Single edits to a nanobody against a Nocardia RelE/ParE family toxin

A tyrosine on a helix marks the site addressed on this target, a type II toxin-antitoxin system RelE/ParE family toxin from Nocardia. The site also takes in a second helix, a strand and the N-terminal loop. Nothing here rests on measurement, as every structure and outcome is computed.

Target sequence: MRDTTAAKLVQFVGRPLDELRDFPAEAKDEAGHHIYLAQLGDTPPGSKAMPDIGRGVREIRIAENDGWFRVLYIAELKGRVWVLHCFQKKSNQIPKTAKDMGIKRYKLAVDEAKEL

Starting nanobody (VHH): EVQLQASGGGFVQPGGSLRLSCAASGYTFSTYAMGWFRQAPGKEREFVSAINNPILGTTYYADSVKGRFTISRDNSKNTVYLQMNSLRAEDTATYYCAPGRYVTRKNPGDVFDYWGQGTQVTVSS

The two are predicted to dock like this:
């Protein structure tokens, strides 16, 4: 290991760490890897911008044996990555409840960032 | 510069235990995975165990050591540990620690490309 670039800190707003821990093992591995890429300042492959939820919000997208899994996060806010919501989709569209949770936690993240 | 100091090896009888330590410096320890590898004379280096950074802290073990070895880390001391229980003669090897990028189930050993000095473990009656 010759590159010592530090990864950004990760903040979990509310309960998304518990939500991530509830993913099946393969989805959890991939989600963790994509969050790590975001910590390095990279755009995780296949992720999607989610401007309706908030500025700088993206959706990590994972397809594994057990379904479709998503992680909503802020790519950069006060030098950190902010994970907002981790969930499984049952359809092609983001559920309204997941979008609403993302918006709520986006607002909480912005408020927490002011104290940094 | 990256420095890795593995220690805690020694001679032990079958069924015994050892705890290996690896002190790391020269990089931001808490942001990288850490792994243990071993190499017996005349054999290729093989993956033993890995622990991811503390976000999830997931651990991985080679099948040959599952249930007997436990990996852990102390980020405040920049140290990774390998507790080896129920040791067998086939565990005899030089053990190396390595830092790496994020580890997944599919290829846990593939993210490691730099090794420090090893520590010898010898299991014999």
């Amino acid at each position: 290991m010759r590159d010592t670039t530090a990864a950004k800190l990760v903040q979990f707003v509310g309960r998304p760490l518990d939500e991530l821990r509830d993913f099946p093992a393969e989805a959890k591995d991939e989600a963790g890897h994509h969050i790590y890429l975001a910590q390095l300042g990279d755009t995780p492959p296949g992720s999607k911008a989610m401007p309706d939820i908030g500025r700088g919000v993206r959706e990590i997208r994972i397809a594994e044996n057990d379904g479709w899994f998503r992680v909503l996060y802020i790519a950069e806010l006060k030098g950190r990555v902010w994970v907002l919501h981790c969930f499984q989709k049952k359809s092609n569209q983001i559920p309204k409840t997941a979008k609403d949770m993302g918006i709520k936690r986006y607002k909480l993240a912005v408020d927490e960032a002011k104290e940094l | 510069e990256v420095q890795l100091q593995a220690s805690g090896g020694g001679f032990v009888q079958p069924g015994g235990s050892l705890r290996l330590s690896c002190a790391a410096s020269g990089y931001t320890f808490s942001t990288y995975a850490m792994g243990w590898f071993r190499q017996a004379p005349g054999k290729e280096r093989e993956f033993v165990s890995a622990i991811n950074n503390p976000i999830l802290g997931t651990t991985y073990y080679a099948d040959s050591v599952k249930g007997r070895f436990t990996i852990s880390r102390d980020n405040s001391k920049n140290t990774v540990y390998l507790q080896m229980n129920s040791l067998r003669a086939e565990d005899t090897a030089t053990y190396y620690c390595a830092p790496g990028r994020y580890v997944t189930r599919k290829n846990p050993g593939d993210v490691f490309d730099y090794w420090g000095q090893g520590t010898q473990v010898t299991v014999s009656s």

Numbering is sequential along each chain and follows no antibody scheme. In the starting model, the binder's CDR3 lies along the target helix bearing Asp29 and Tyr36, CDR2 covers target Val10, Phe12 and Leu20, and both CDR1 and CDR3 meet the N-terminal loop. Each candidate makes one edit to the parent, meaning the best design so far, and is compared with it.

1. Lysine in place of Asn53, in CDR2, is predicted to impair binding severely. The asparagine only grazes target Tyr36 and Gln39, yet with lysine the binder cannot be placed reliably. A long, charged side chain may fit poorly this close to the helix. The parent is kept.

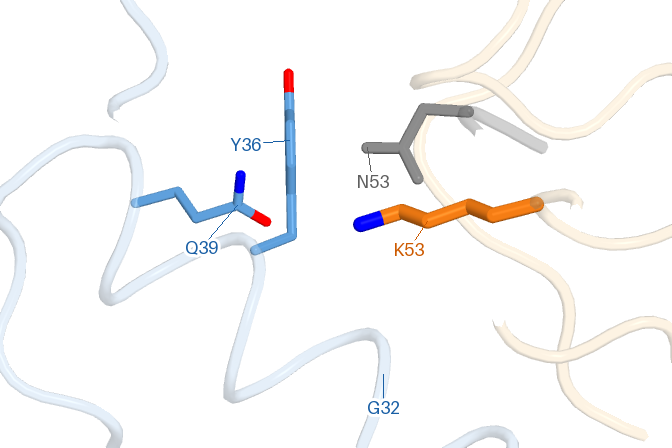
Lysine (orange) in place of Asn53 (gray), with target Gly32, Tyr36 and Gln39 in blue. In every panel, a dashed line is a polar contact in that particular model; some don't hold up in repeat predictions, and the text doesn't count them.

2. Histidine in place of Tyr27, in CDR1, leaves predicted binding essentially unchanged. The tyrosine rests against target Met1, whereas the smaller histidine makes no lasting contact. That ring contact therefore seems to contribute little, and the edit is not carried forward.

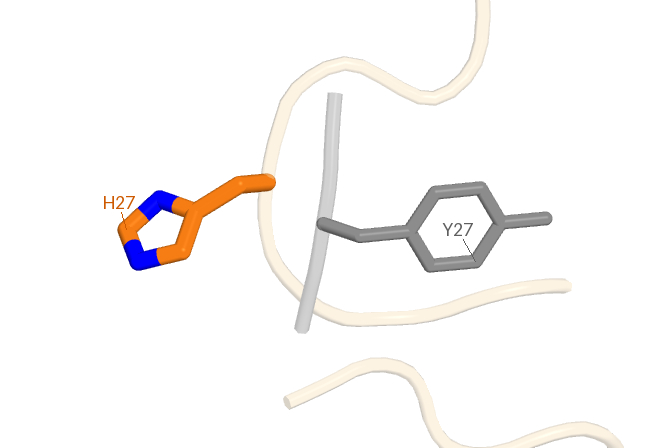
Histidine in place of Tyr27, with the old binder laid onto the new pose and no target residue near enough to draw.

3. With glutamine in place of Thr104, in CDR3, predicted binding stays about the same. Both residues lie against target Asp29, but the longer glutamine also reaches His33 and hydrogen-bonds to it and to Glu30. Binder Ile55 additionally meets target Ile35. The contacts do not explain why these gains bring no benefit, and the parent stands.

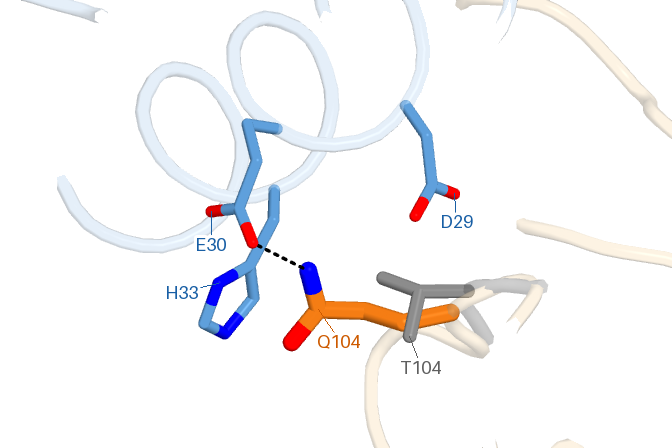
Glutamine in place of Thr104, with target Asp29, Glu30 and His33.

4. Tyrosine in place of Lys106, in CDR3, is predicted to impair binding greatly. The lysine has no persistent target contact, and the candidate has no dependable pose, so direct contacts offer no explanation. One possibility is that the positive charge complements nearby target Glu26, Asp29 and Glu30 at a distance. Lys106 stays.

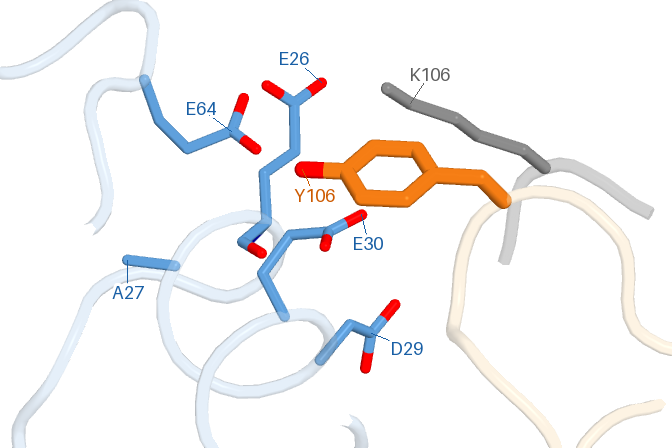
Tyrosine in place of Lys106, laid onto the parent's pose, with target Glu26, Asp29, Glu30 and Glu64.

5. Aspartate in place of Thr31, in CDR1, is predicted to impair binding. The threonine sits against target Ala7, while the candidate's position on the target is uncertain. A carboxylate is costly to shield from water and probably makes a poor neighbour for the alanine methyl group. The edit is dropped.

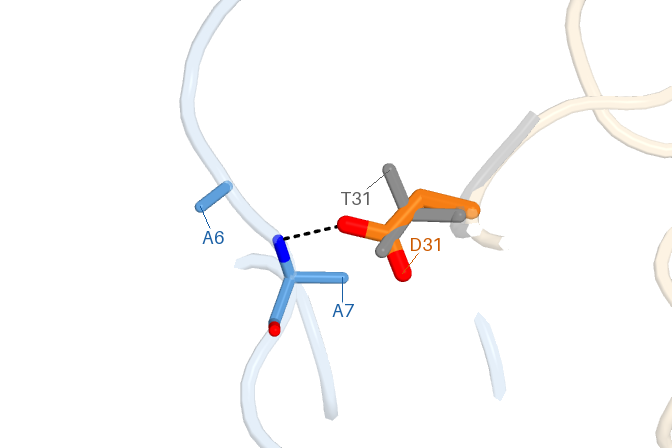
Aspartate in place of Thr31, with target Ala6 and Ala7.

6. Tryptophan in place of Thr28, in CDR1, makes no appreciable difference to predicted binding. The threonine brushes target Ala6, and the much larger indole finds no steady partner. Elsewhere, binder Tyr27 gains contact with target Ala6 and binder Asn53 hydrogen-bonds to target Gln39, without evident benefit. The parent is retained.

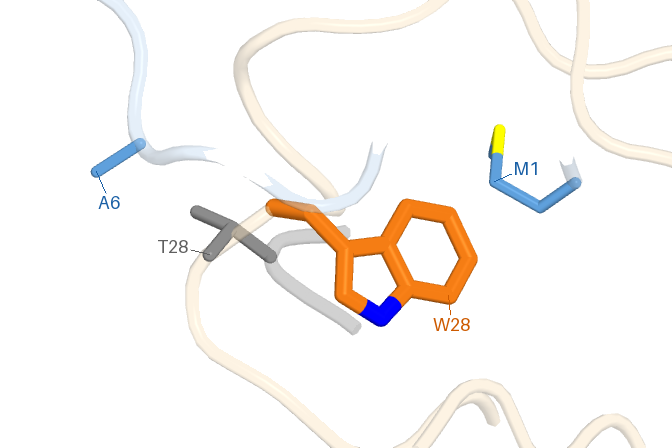
Tryptophan in place of Thr28, with target Met1 and Ala6.

7. Isoleucine in place of Pro99, in CDR3, is predicted to improve binding. Both residues touch target Met1, so a new partner is not the reason. The branched hydrocarbon may fit the methionine better, or removing proline may relax the backbone at the base of the loop. This candidate becomes the parent.

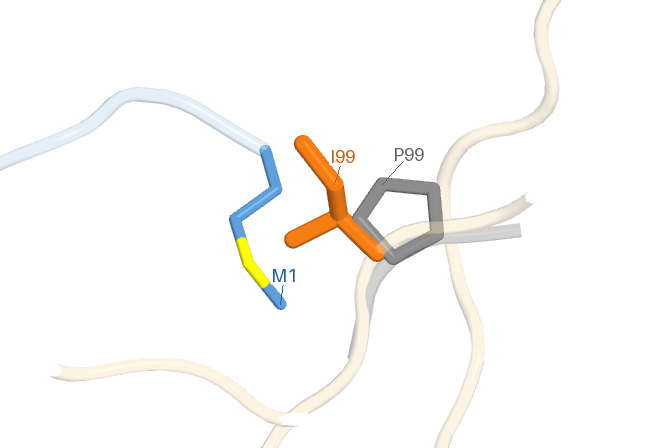
Isoleucine in place of Pro99, with target Met1.

8. Arginine in place of Thr31, in CDR1, is predicted to impair binding sharply. Where threonine meets target Ala7, arginine leaves the complex without a trustworthy arrangement. Both charges have now fared badly here, which suggests a preference for a neutral residue, and the bulk of arginine may add to the cost. The parent is unchanged.

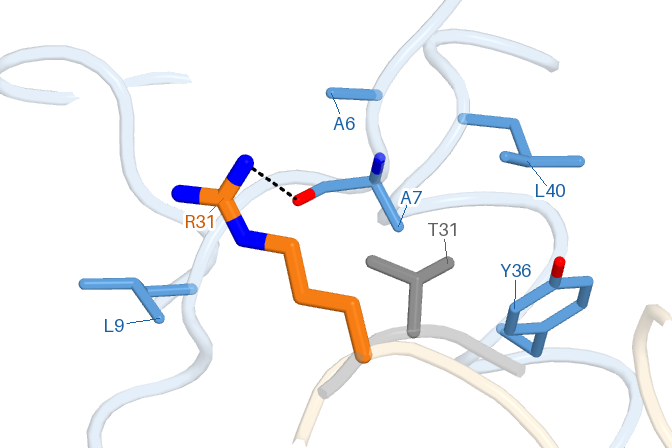
Arginine in place of Thr31, with target Ala6, Ala7, Leu9, Tyr36 and Leu40.

9. Histidine in place of Tyr27, now on the parent carrying Ile99, has little effect on predicted binding. In this background the CDR1 tyrosine only skims target Asp3, and histidine similarly skims Thr4. Trading one marginal contact for another fits a position at the rim of the interface. Tyr27 is kept.

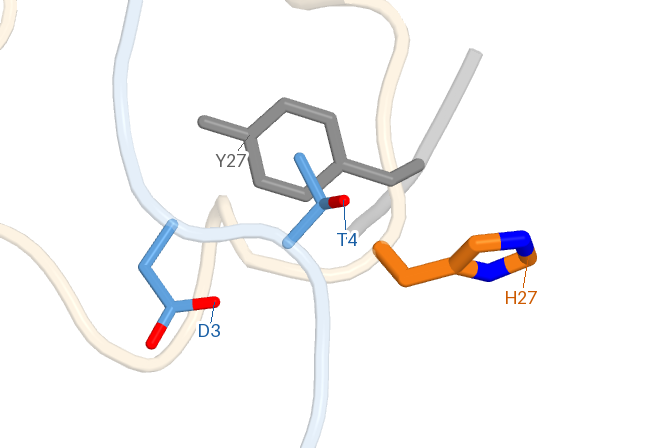
Histidine in place of Tyr27, with target Asp3 and Thr4.

10. The candidate with arginine in place of Ile99, in CDR3, shows impaired predicted binding. Packing against target Met1 gives way to a glancing contact with Asp3. Despite the opposite charges, no salt bridge appears, and a nonpolar residue seems better suited here. Ile99 remains.

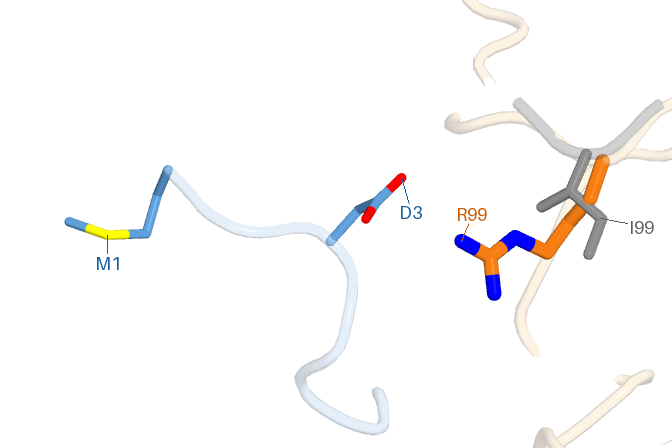
Arginine in place of Ile99, with target Met1 and Asp3.

11. Isoleucine in place of Tyr32, in CDR1, is predicted to impair binding severely. The tyrosine lies against target Met1 and Asp3 and hydrogen-bonds to the latter, whereas the candidate settles into no reliable pose. Isoleucine lacks the reach, ring and hydroxyl that plausibly hold the target's N-terminal loop. The edit is discarded.

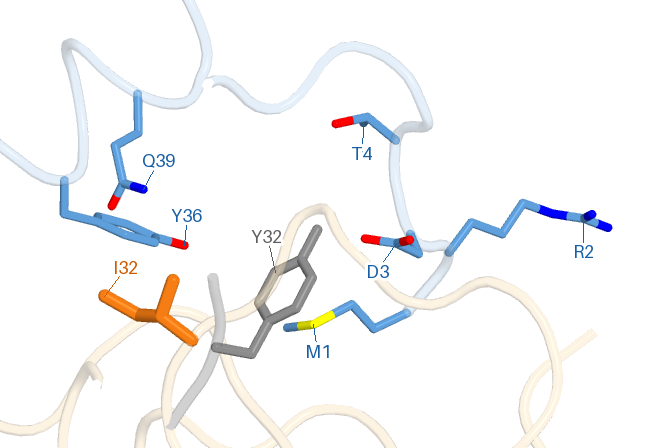
Isoleucine in place of Tyr32, laid onto the parent's pose, with target Met1 to Thr4, Tyr36 and Gln39.

12. For leucine in place of Asn53, in CDR2, the prediction is a large impairment of binding. In this parent the asparagine hydrogen-bonds to target Gln39, and with leucine the docking becomes uncertain. Leucine is only somewhat larger but cannot form that bond. Together with the lysine result, this points to a need for a compact polar side chain, and Asn53 is retained.

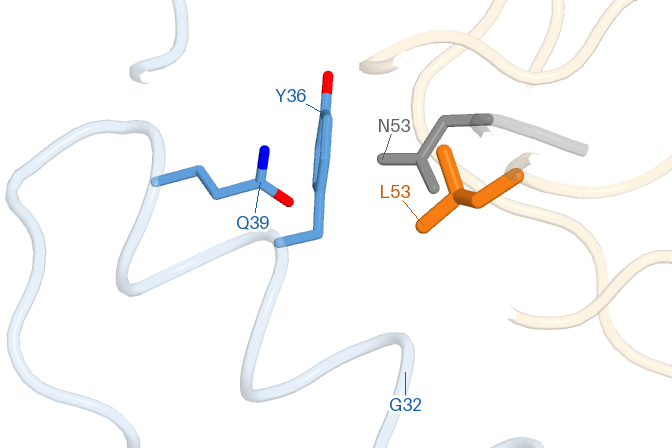
Leucine in place of Asn53, with target Gly32, Tyr36 and Gln39.

13. Asparagine in place of Tyr102, in CDR3, is predicted to impair binding greatly. The tyrosine covers target Gly32, His33 and Tyr36, while the candidate yields no well-defined complex. Glycine leaves room on the helix surface that a broad ring can occupy and a short amide probably cannot fill. The parent stands.

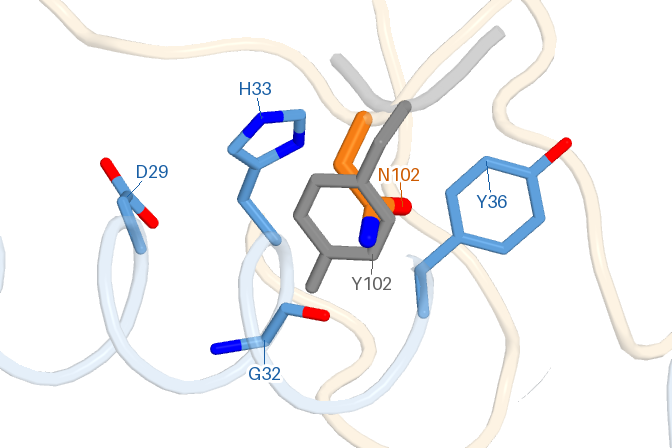
Asparagine in place of Tyr102, with target Asp29, Gly32, His33 and Tyr36.

14. With valine in place of Thr31, in CDR1, binding is predicted to improve. The threonine touches target Ala7, whereas valine nestles among Thr4, Tyr36, Gln39 and Leu40. Binder Tyr32 also gains contacts with target Thr4 and Tyr36 and a hydrogen bond to the Arg2 backbone. Exchanging a hydroxyl for a methyl preserves size and likely eases burial, consistent with the poor showing of both charged residues. The edit is carried forward.

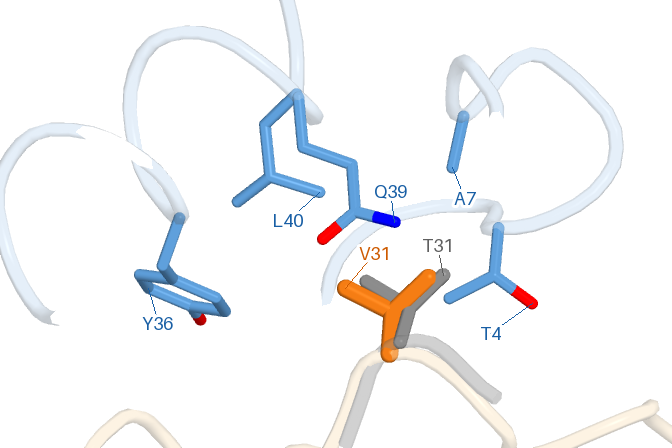
Valine in place of Thr31, with target Thr4, Ala7, Tyr36, Gln39 and Leu40.

15. Phenylalanine in place of Tyr102, in CDR3, is predicted to impair binding drastically. The parent's ring still lies over target Gly32, His33 and Tyr36, but without its hydroxyl the binder has no convincing placement. The tyrosine shows no hydrogen bond to the target, so the contacts leave this sensitivity unexplained. A ring alone appears insufficient, and Tyr102 stays.

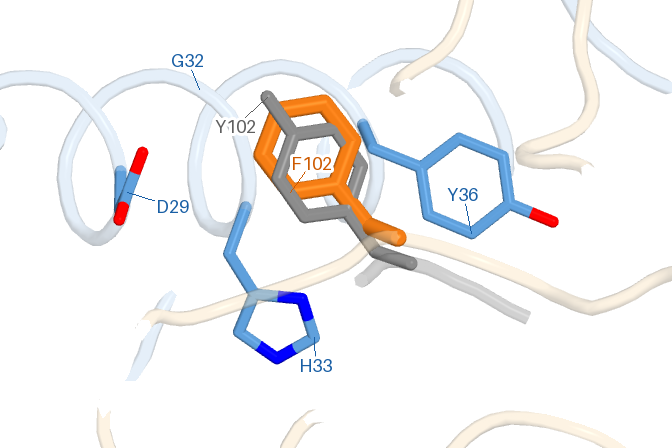
Phenylalanine in place of Tyr102, with target Asp29, Gly32, His33 and Tyr36.

16. Isoleucine in place of Tyr114, in CDR3, is predicted to improve binding. Old and new side chains both rest on target Met1. The gain comes even though binder Ile99 loses contact with that methionine and binder Arg105 loses a salt bridge to target Glu26. An aliphatic partner may suit the flexible methionine better, although the contacts do not establish this. The edit is kept.

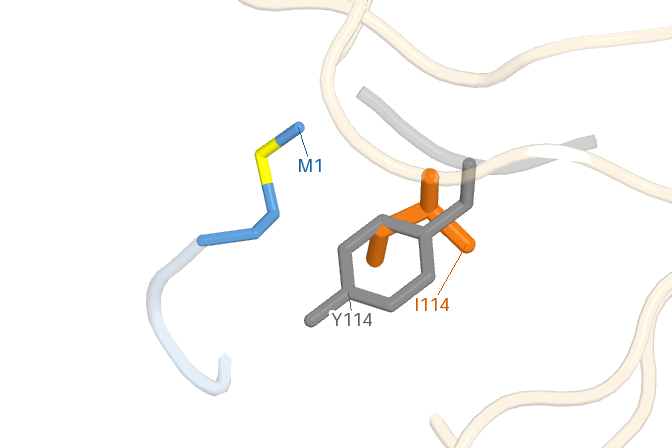
Isoleucine in place of Tyr114, with target Met1.

Candidate 16 is the best design overall, combining Val31, Ile99 and Ile114. Its predicted binding is far better than that of the starting nanobody, and its interface is modelled with confidence.

Final sequence: EVQLQASGGGFVQPGGSLRLSCAASGYTFSVYAMGWFRQAPGKEREFVSAINNPILGTTYYADSVKGRFTISRDNSKNTVYLQMNSLRAEDTATYYCAIGRYVTRKNPGDVFDIWGQGTQVTVSS

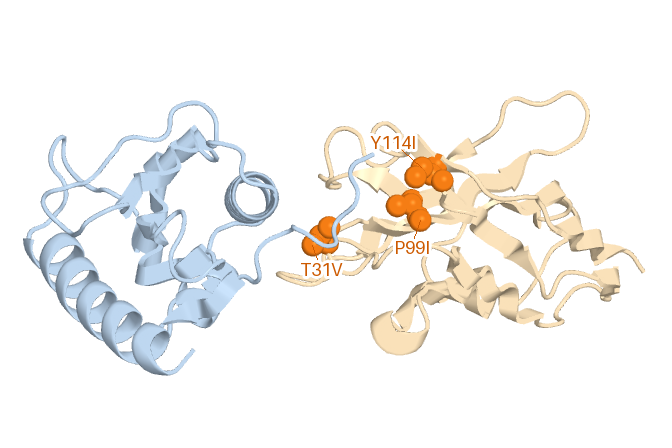
The whole final complex, with the target pale blue, the binder pale orange and the side chains that differ from the start as orange spheres.

The predictions favor a binder that holds the Tyr36 helix and the N-terminal loop of the target together. On the helix, they favor tyrosine at binder position 102, over target Gly32, His33 and Tyr36, and asparagine at 53, bonded to target Gln39. Between helix and loop, they favor a small nonpolar residue such as valine at binder position 31 and tyrosine at 32. Near target Met1, isoleucine is preferred at binder positions 99 and 114, although of these only 114 touches it in the final model.

Binder Ile55 and Leu56 cover a hydrophobic patch formed by target Val10, Phe12, Leu20 and Ile35, while binder Tyr60 and Arg105 make polar bonds to target Asp29. These four binder positions are untested, so their importance is inferred from structure alone.

The predictions disfavor charge at binder position 31, arginine at 99, lysine or leucine at 53, isoleucine at 32, and even phenylalanine at 102. They also favor keeping Lys106 over tyrosine, despite its lack of a steady contact. The edits tried at 27, 28 and 104 leave predicted binding much the same, even where they add hydrogen bonds.